Gripping this site on a bacterial glyoxalase is a problem in mixed chemistry. A helix sets leucines among glutamates, then runs into a tail carrying both acidic and basic side chains. A binder has to cover the greasy surface while compensating the polar groups it takes away from water.

The target sequence is: MRRIHIALGVRSLADSIADYTQRLAAQPHVIVPDQYALWRTDTVNFSIRQIPAGEAPALRHLGWEDDAASAFSETRDCNGIVWEEFGPEQQLQEILGLWPDAQIKR

The starting binder is an antibody Fv: VH: EVQLVQSGAEVKKPGASVKVSCKASGYNFRRSNVHWVRQAPGQGLEWIGGIHAKYGNTIYRRKFQGRVTMTADTSTSTVYMELSSLRSEDTAVYYCARFILGTFDYWGQGTLVTVSS VL: DVQVTQSPSSLSASVGDRVTITCRSSQSIDDEFILNGFSWYLHKPGKAPQLLIYEASKRESGVPDRFSGSGSGTDFTLTISSLQPEDFATYYCMQHVGNTFTFGQGTKVEIK

This is the structural model for those sequences.
């Protein structure tokens, strides 16, 4: 089973959480205050990260969440866009490693 | 096979510093965290702090803030914990452990640090 | 500060006994956005601690099924359904909440 991973840099985490919760019709799976949020639906692994002041919102990378993946990997496509590949537990482990205070929904 | 192998026992005087190493193998060290836990004689386990191997970010138990420094060397897959201004109550066995999803699944063999005058 | 109170501090038991150890936390982990960060460890003198139970109730690979964990909120329990000779050890619970990792004070299980 695979989910398309989409990672954005956003100007306002709070405003973006409200907006994307409505668009995805789902509550965040992970929230890290002032830093990060992640939604996991049946088909989408959607993350946002707070960017530094003065930077423009942008796509950070794409990827695949795949139950069979045992490690992070990344490649670059013909347009220069980074594609990550990871398993769901590897993603949670990286989030908790970066931010042990991450709030993970049951 | 996941292994965490620690440096040998240390004897120190009060006021000195100690640096304990923990060499990891058998897993993706760079994308993982190592934490440190100690046990003083006759006491229970006490969490000290942790470090992410690649990014170098640390968290320390408040009690140790200002006295502990953790570093990682990804080229040797080794984490270091340095504890300064040692006191007799810092006498303990110090363990490193791999952090995974809020738990500690693999542990080093322990390093005895003795602080005595 | 999060406090985790483990009871009993020690117990004496015979091979084949059912053993129950409890931990009570000063902070609940039943919040909507918190992964259950409650785990149990076995520790024998001269050896490294060993993970037994994670996420309150899940057995680590290779842990015998006589070990079970349960609980939610502030109250958590480790049960050994039929004590074996190799189970005489000190047991610790640990709670992970936020940036804090707190062990209980331990329960020494001794031969009666």

Binder residues are marked HC (heavy chain) or LC (light chain), and unmarked residues belong to the target. Numbering is sequential along each chain. All structures and outcomes here are computed predictions, plausible but untested by experiment. Each variant is made from the running best and compared with it, and only improvements are carried forward.

Should HC R31E, HC I59E and HC L101Y together be considered a gain-of-binding variant? No, it is predicted to lose binding heavily. It has no reliable pose, so its new contacts are unknown. HC Arg31 had paired with Glu94, which a glutamate might repel, but HC Ile59 on Pro100 and HC Leu101 on the helix change too, so blame cannot be assigned.

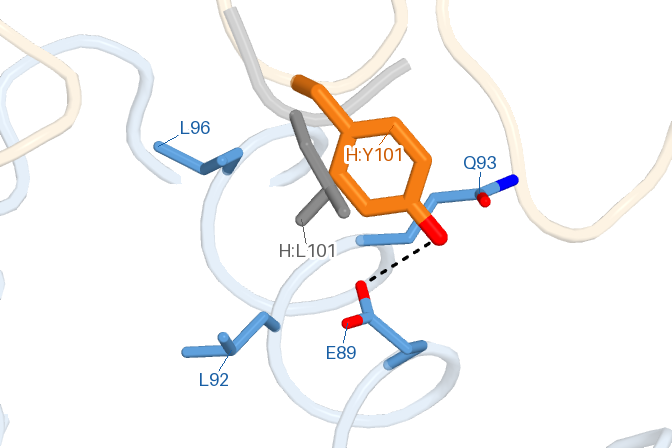
HC L101Y beside Glu89, Leu92, Gln93 and Leu96, with the old side chain gray, the new one orange and target residues blue. Throughout, dashed lines are the polar contacts of just the one model drawn; only those that persist from model to model count as bonds in the text.

Is the variant with HC R31M, HC N57W and LC D30Q a stronger binder? No, it is modelled as far weaker, without a dependable pose. It gives up the charge facing Glu94 and the HC Asn57 amide that bonded to the Gly97 and Leu98 backbone. Either could matter, while LC Asp30 had no lasting contact.

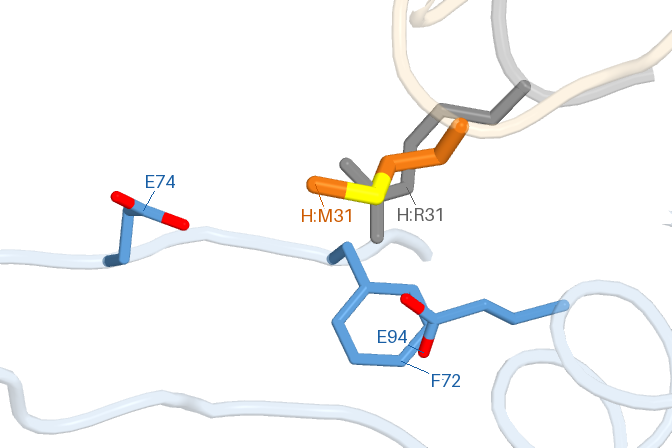
HC R31M beside Phe72, Glu74 and Glu94.

True or false: combining HC N57F, LC N36Q and LC G98W makes a weaker binder? True, predicted binding becomes much weaker, and the pose is uncertain. Phenylalanine cannot reproduce the hydrogen bonds of HC Asn57, and tryptophan may crowd Pro100 and Asp101, which LC Gly98 only grazed. LC Asn36 merely brushed Arg106. These effects cannot be separated.

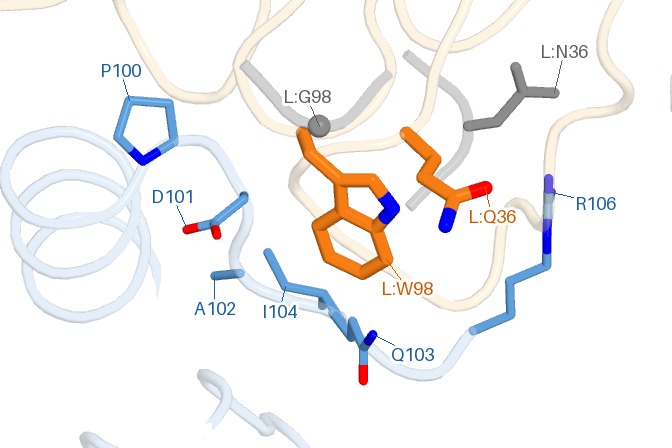
LC G98W and LC N36Q laid onto the earlier pose, near Pro100 through Ile104 and Arg106.

So if I introduce LC N99K, does binding go down? No, it is predicted to go up. In CDR-L3, asparagine lay against Asp101 and bonded to its backbone, whereas lysine keeps only the packing. Positive charge near that acid may explain the gain, although no salt bridge appears. This becomes the running best.

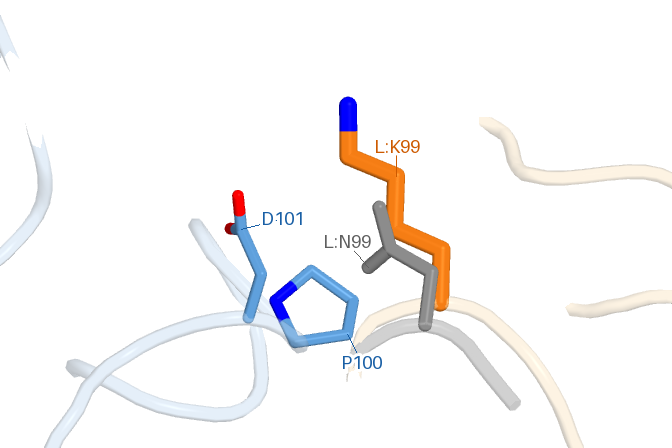
LC N99K beside Pro100 and Asp101.

How does LC L35M change affinity for the target? The prediction leaves it about unchanged. This CDR-L1 side chain still rests on Ile104 and now reaches Leu96, but LC Phe33 loses its backbone bond to Ile104. Such gains and losses may cancel, and leucine stays.

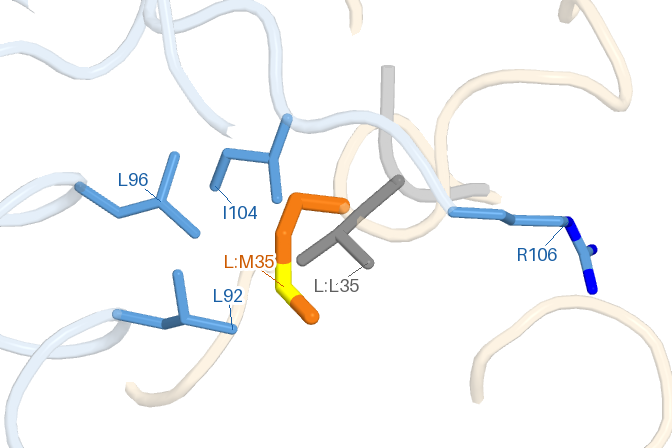
LC L35M among Leu92, Leu96, Ile104 and Arg106.

Is the HC R31Y variant going to bind the target worse? Yes, it is expected to. In the running best, this CDR-H1 arginine lies on Phe72 and forms salt bridges with Glu74 and Glu94. Tyrosine keeps the packing and hydrogen-bonds to Glu74, suggesting that the missing charge is what costs.

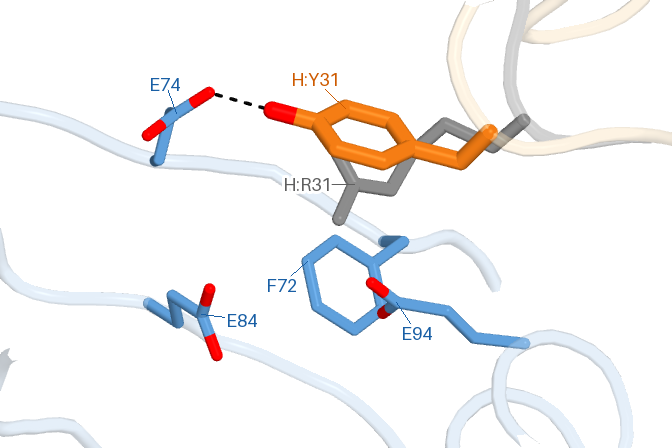
HC R31Y near Phe72, Glu74, Glu84 and Glu94.

Should LC G98K be considered a gain-of-binding variant? No, it loses predicted binding. Lysine packs against Asp101, which glycine hardly reached, and new polar contacts form elsewhere, but LC Phe33 lets go of Ile104 and Lys105. The contacts give no clear cause, though CDR-L3 may need glycine's small size or flexibility here.

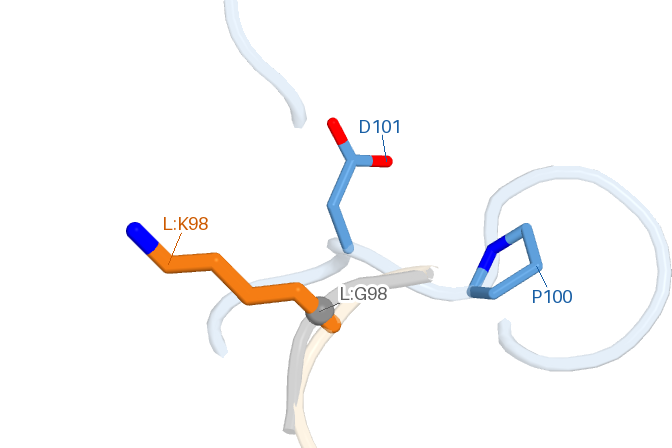
LC G98K beside Pro100 and Asp101.

Is the variant with HC H52Q, HC L101W and LC N36Y a stronger binder? No, it is computed to be weaker. HC Gln52 touches Leu98 where histidine touched Gly97. HC Trp101 keeps leucine's helix packing but loses a backbone hydrogen bond to Gln93, while LC Tyr36 adds a bond to the Ala102 backbone. No single edit can be held responsible.

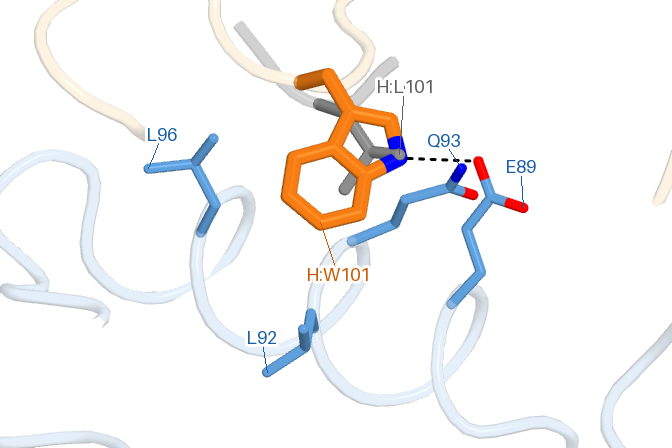
HC L101W beside Glu89, Leu92, Gln93 and Leu96.

True or false: HC G102R weakens binding to the target? False, predicted binding becomes far stronger. This CDR-H3 glycine scarcely met Leu96, whereas arginine lies against it and hydrogen-bonds to the Ala102 backbone. HC Tyr55 also gains a bond to Glu94. Arginine probably fills unused space, its hydrocarbon stem covering the leucine and its tip finding a polar partner. The edit joins LC N99K in the running best.

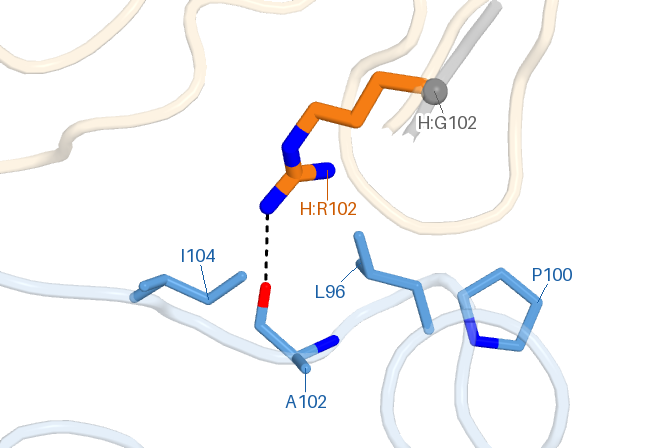
HC G102R among Leu96, Pro100, Ala102 and Ile104.

So if I introduce HC L101F, does binding go down? Yes, modelled binding drops. Leucine in CDR-H3 spans Glu89, Leu92 and Gln93. Phenylalanine keeps the polar pair but loses Leu92, so a flat ring seems to fit this helix face less well.

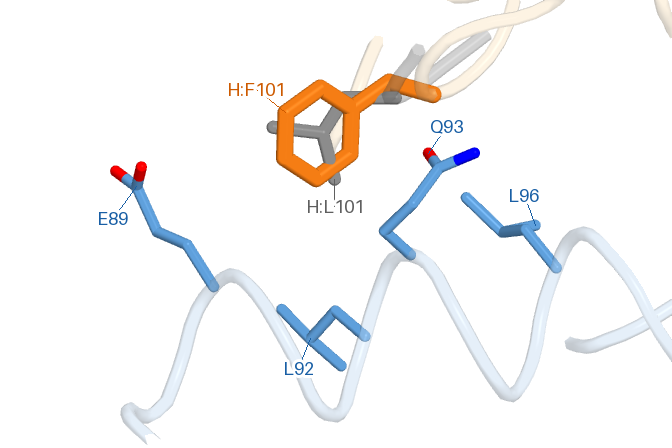
HC L101F beside Glu89, Leu92, Gln93 and Leu96.

How does HC N33L change affinity for the target? It is predicted to lower it sharply. The CDR-H1 asparagine hydrogen-bonded to the Gly97 backbone. Leucine contacts Gly97 and Gln93 but cannot make that bond, probably leaving a covered polar group unpaired. HC Phe99 also loses Leu96, and HC Arg102 its bond to Ala102.

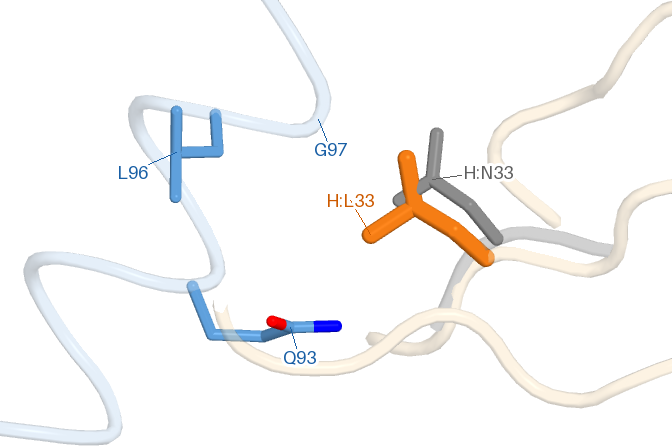
HC N33L near Gln93, Leu96 and Gly97.

Is the HC L101I variant going to bind the target worse? Yes, the prediction is worse. Isoleucine holds Leu92 and Gln93 but loses Glu89, and the backbone bonds from this position and HC Phe99 to Gln93 disappear. The two side chains are similarly greasy, so branching nearer the backbone is the likely problem.

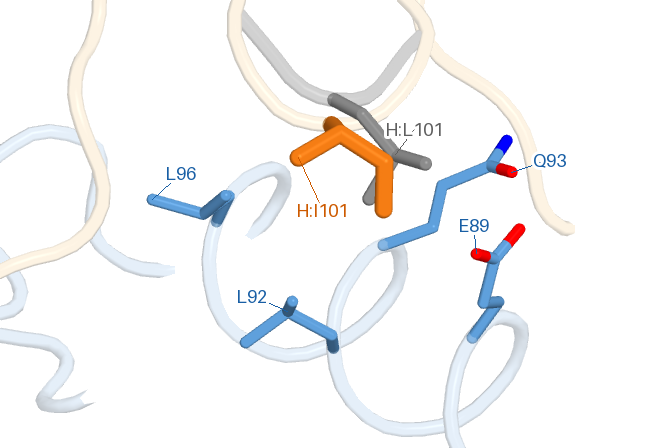
HC L101I beside Glu89, Leu92, Gln93 and Leu96.

Should HC I100V be considered a gain-of-binding variant? No, the predicted effect is neutral. Isoleucine rested on Gln93, and the shorter valine only skims it, suggesting that this CDR-H3 contact contributes little. Isoleucine stays.

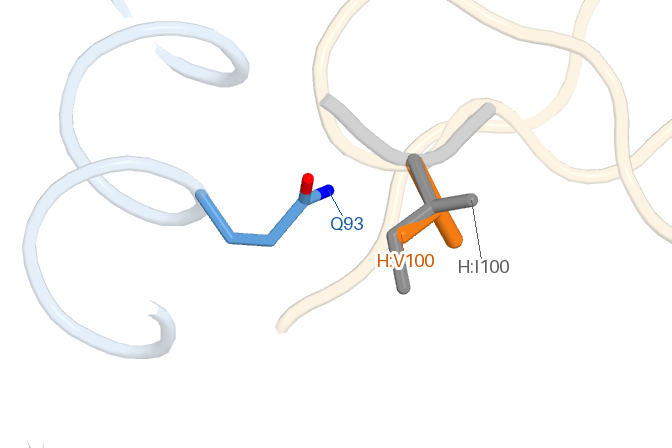
HC I100V beside Gln93.

Is the LC I34W variant a stronger binder? No, it is expected to bind about as well. In CDR-L1, tryptophan keeps Ile104 and Lys105 and adds the target's Ile31 and Gln103, but gives up Arg106 and its backbone bond to Ile104. Its neighbours form new backbone bonds, so the bulk appears to rearrange the grip without improving it.

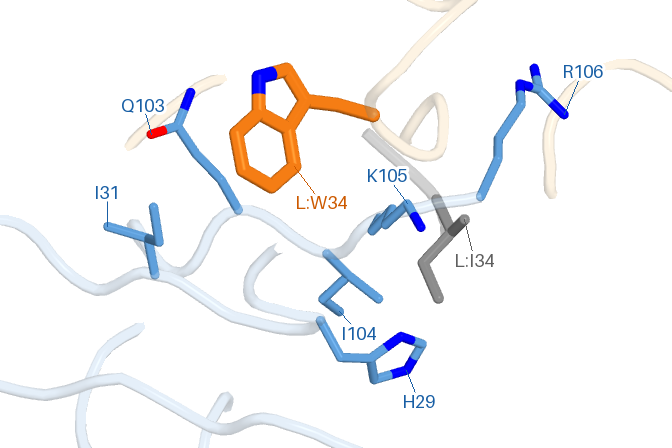
LC I34W near His29, Ile31 and Gln103 through Arg106, with the old binder laid onto the new pose.

True or false: LC I29L, LC F33D and LC I34E together make a weaker binder? False, it is predicted to become stronger. LC Glu34 trades packing for a hydrogen bond to His29 and keeps the backbone bond to Ile104. LC Asp33 loses the ring's contacts with Gln103 and Lys105, while LC Leu29, like its predecessor, makes no stable contact. Nearby, LC Asp30 gains a salt bridge to Lys105. A more acidic loop plausibly suits this basic tail, and the edits enter the running best with shared credit.

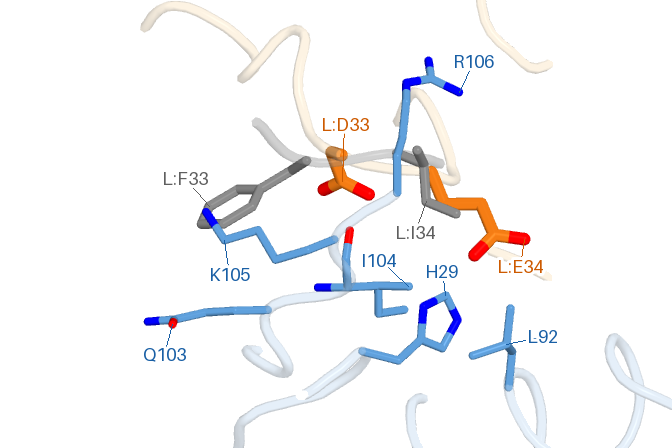
LC I34E and LC F33D near His29, Leu92 and Gln103 through Arg106.

So if I introduce LC D33Y, LC E34L and LC K99S, does binding go down? Yes, predicted binding drops steeply. LC Tyr33 and LC Leu34 both pack against Ile104, but the His29 bond and the LC Asp30 salt bridge vanish, and LC Ser99 hardly reaches Asp101. Extra packing apparently cannot repay the combined loss of matched charges and polar contacts.

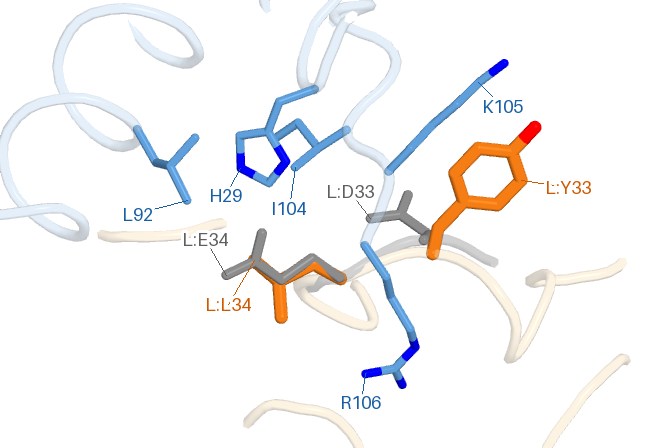
LC E34L and LC D33Y near His29, Leu92, Ile104, Lys105 and Arg106.

How does LC H96L change affinity for the target? It is predicted to lower it. The CDR-L3 histidine hydrogen-bonded to the Pro100 backbone. Leucine finds no lasting contact, and HC Ile59 slips off Pro100, suggesting that the bond helps seat this target loop.

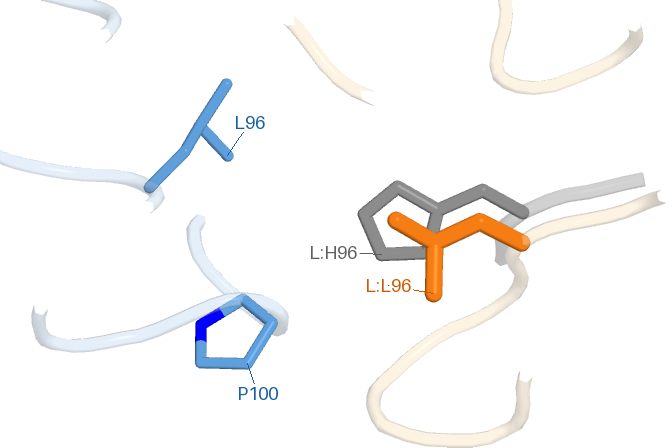
LC H96L near Leu96 and Pro100.

The best design overall, predicted to bind far better than the start, carries HC G102R, LC I29L, LC F33D, LC I34E and LC N99K: VH: EVQLVQSGAEVKKPGASVKVSCKASGYNFRRSNVHWVRQAPGQGLEWIGGIHAKYGNTIYRRKFQGRVTMTADTSTSTVYMELSSLRSEDTAVYYCARFILRTFDYWGQGTLVTVSS VL: DVQVTQSPSSLSASVGDRVTITCRSSQSLDDEDELNGFSWYLHKPGKAPQLLIYEASKRESGVPDRFSGSGSGTDFTLTISSLQPEDFATYYCMQHVGKTFTFGQGTKVEIK

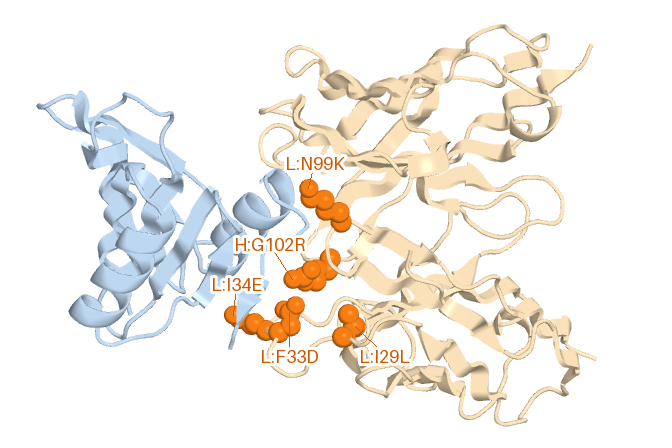
The whole final complex, with the target pale blue, the binder pale orange and side chains that differ from the start as orange spheres.

For this target, the predictions favor charge matched patch by patch: HC Arg31 between Glu74 and Glu94, LC Lys99 beside Asp101, and an acidic CDR-L1 that meets His29 and Lys105 while pairing with the tail's backbone. On the helix they favor leucine's shape at HC 101 and arginine's reach over Leu96 at HC 102. The backbone from Gly97 to Pro100 calls for hydrogen-bonding side chains, namely HC Asn33, LC His96 and probably HC Asn57, which is never edited alone.

The predictions argue against making those polar anchors hydrophobic, removing the charge at HC 31, putting rings or isoleucine at HC 101, or placing a large side chain at LC 98. Added hydrophobic contact at LC 34 or LC 35 brings no predicted gain.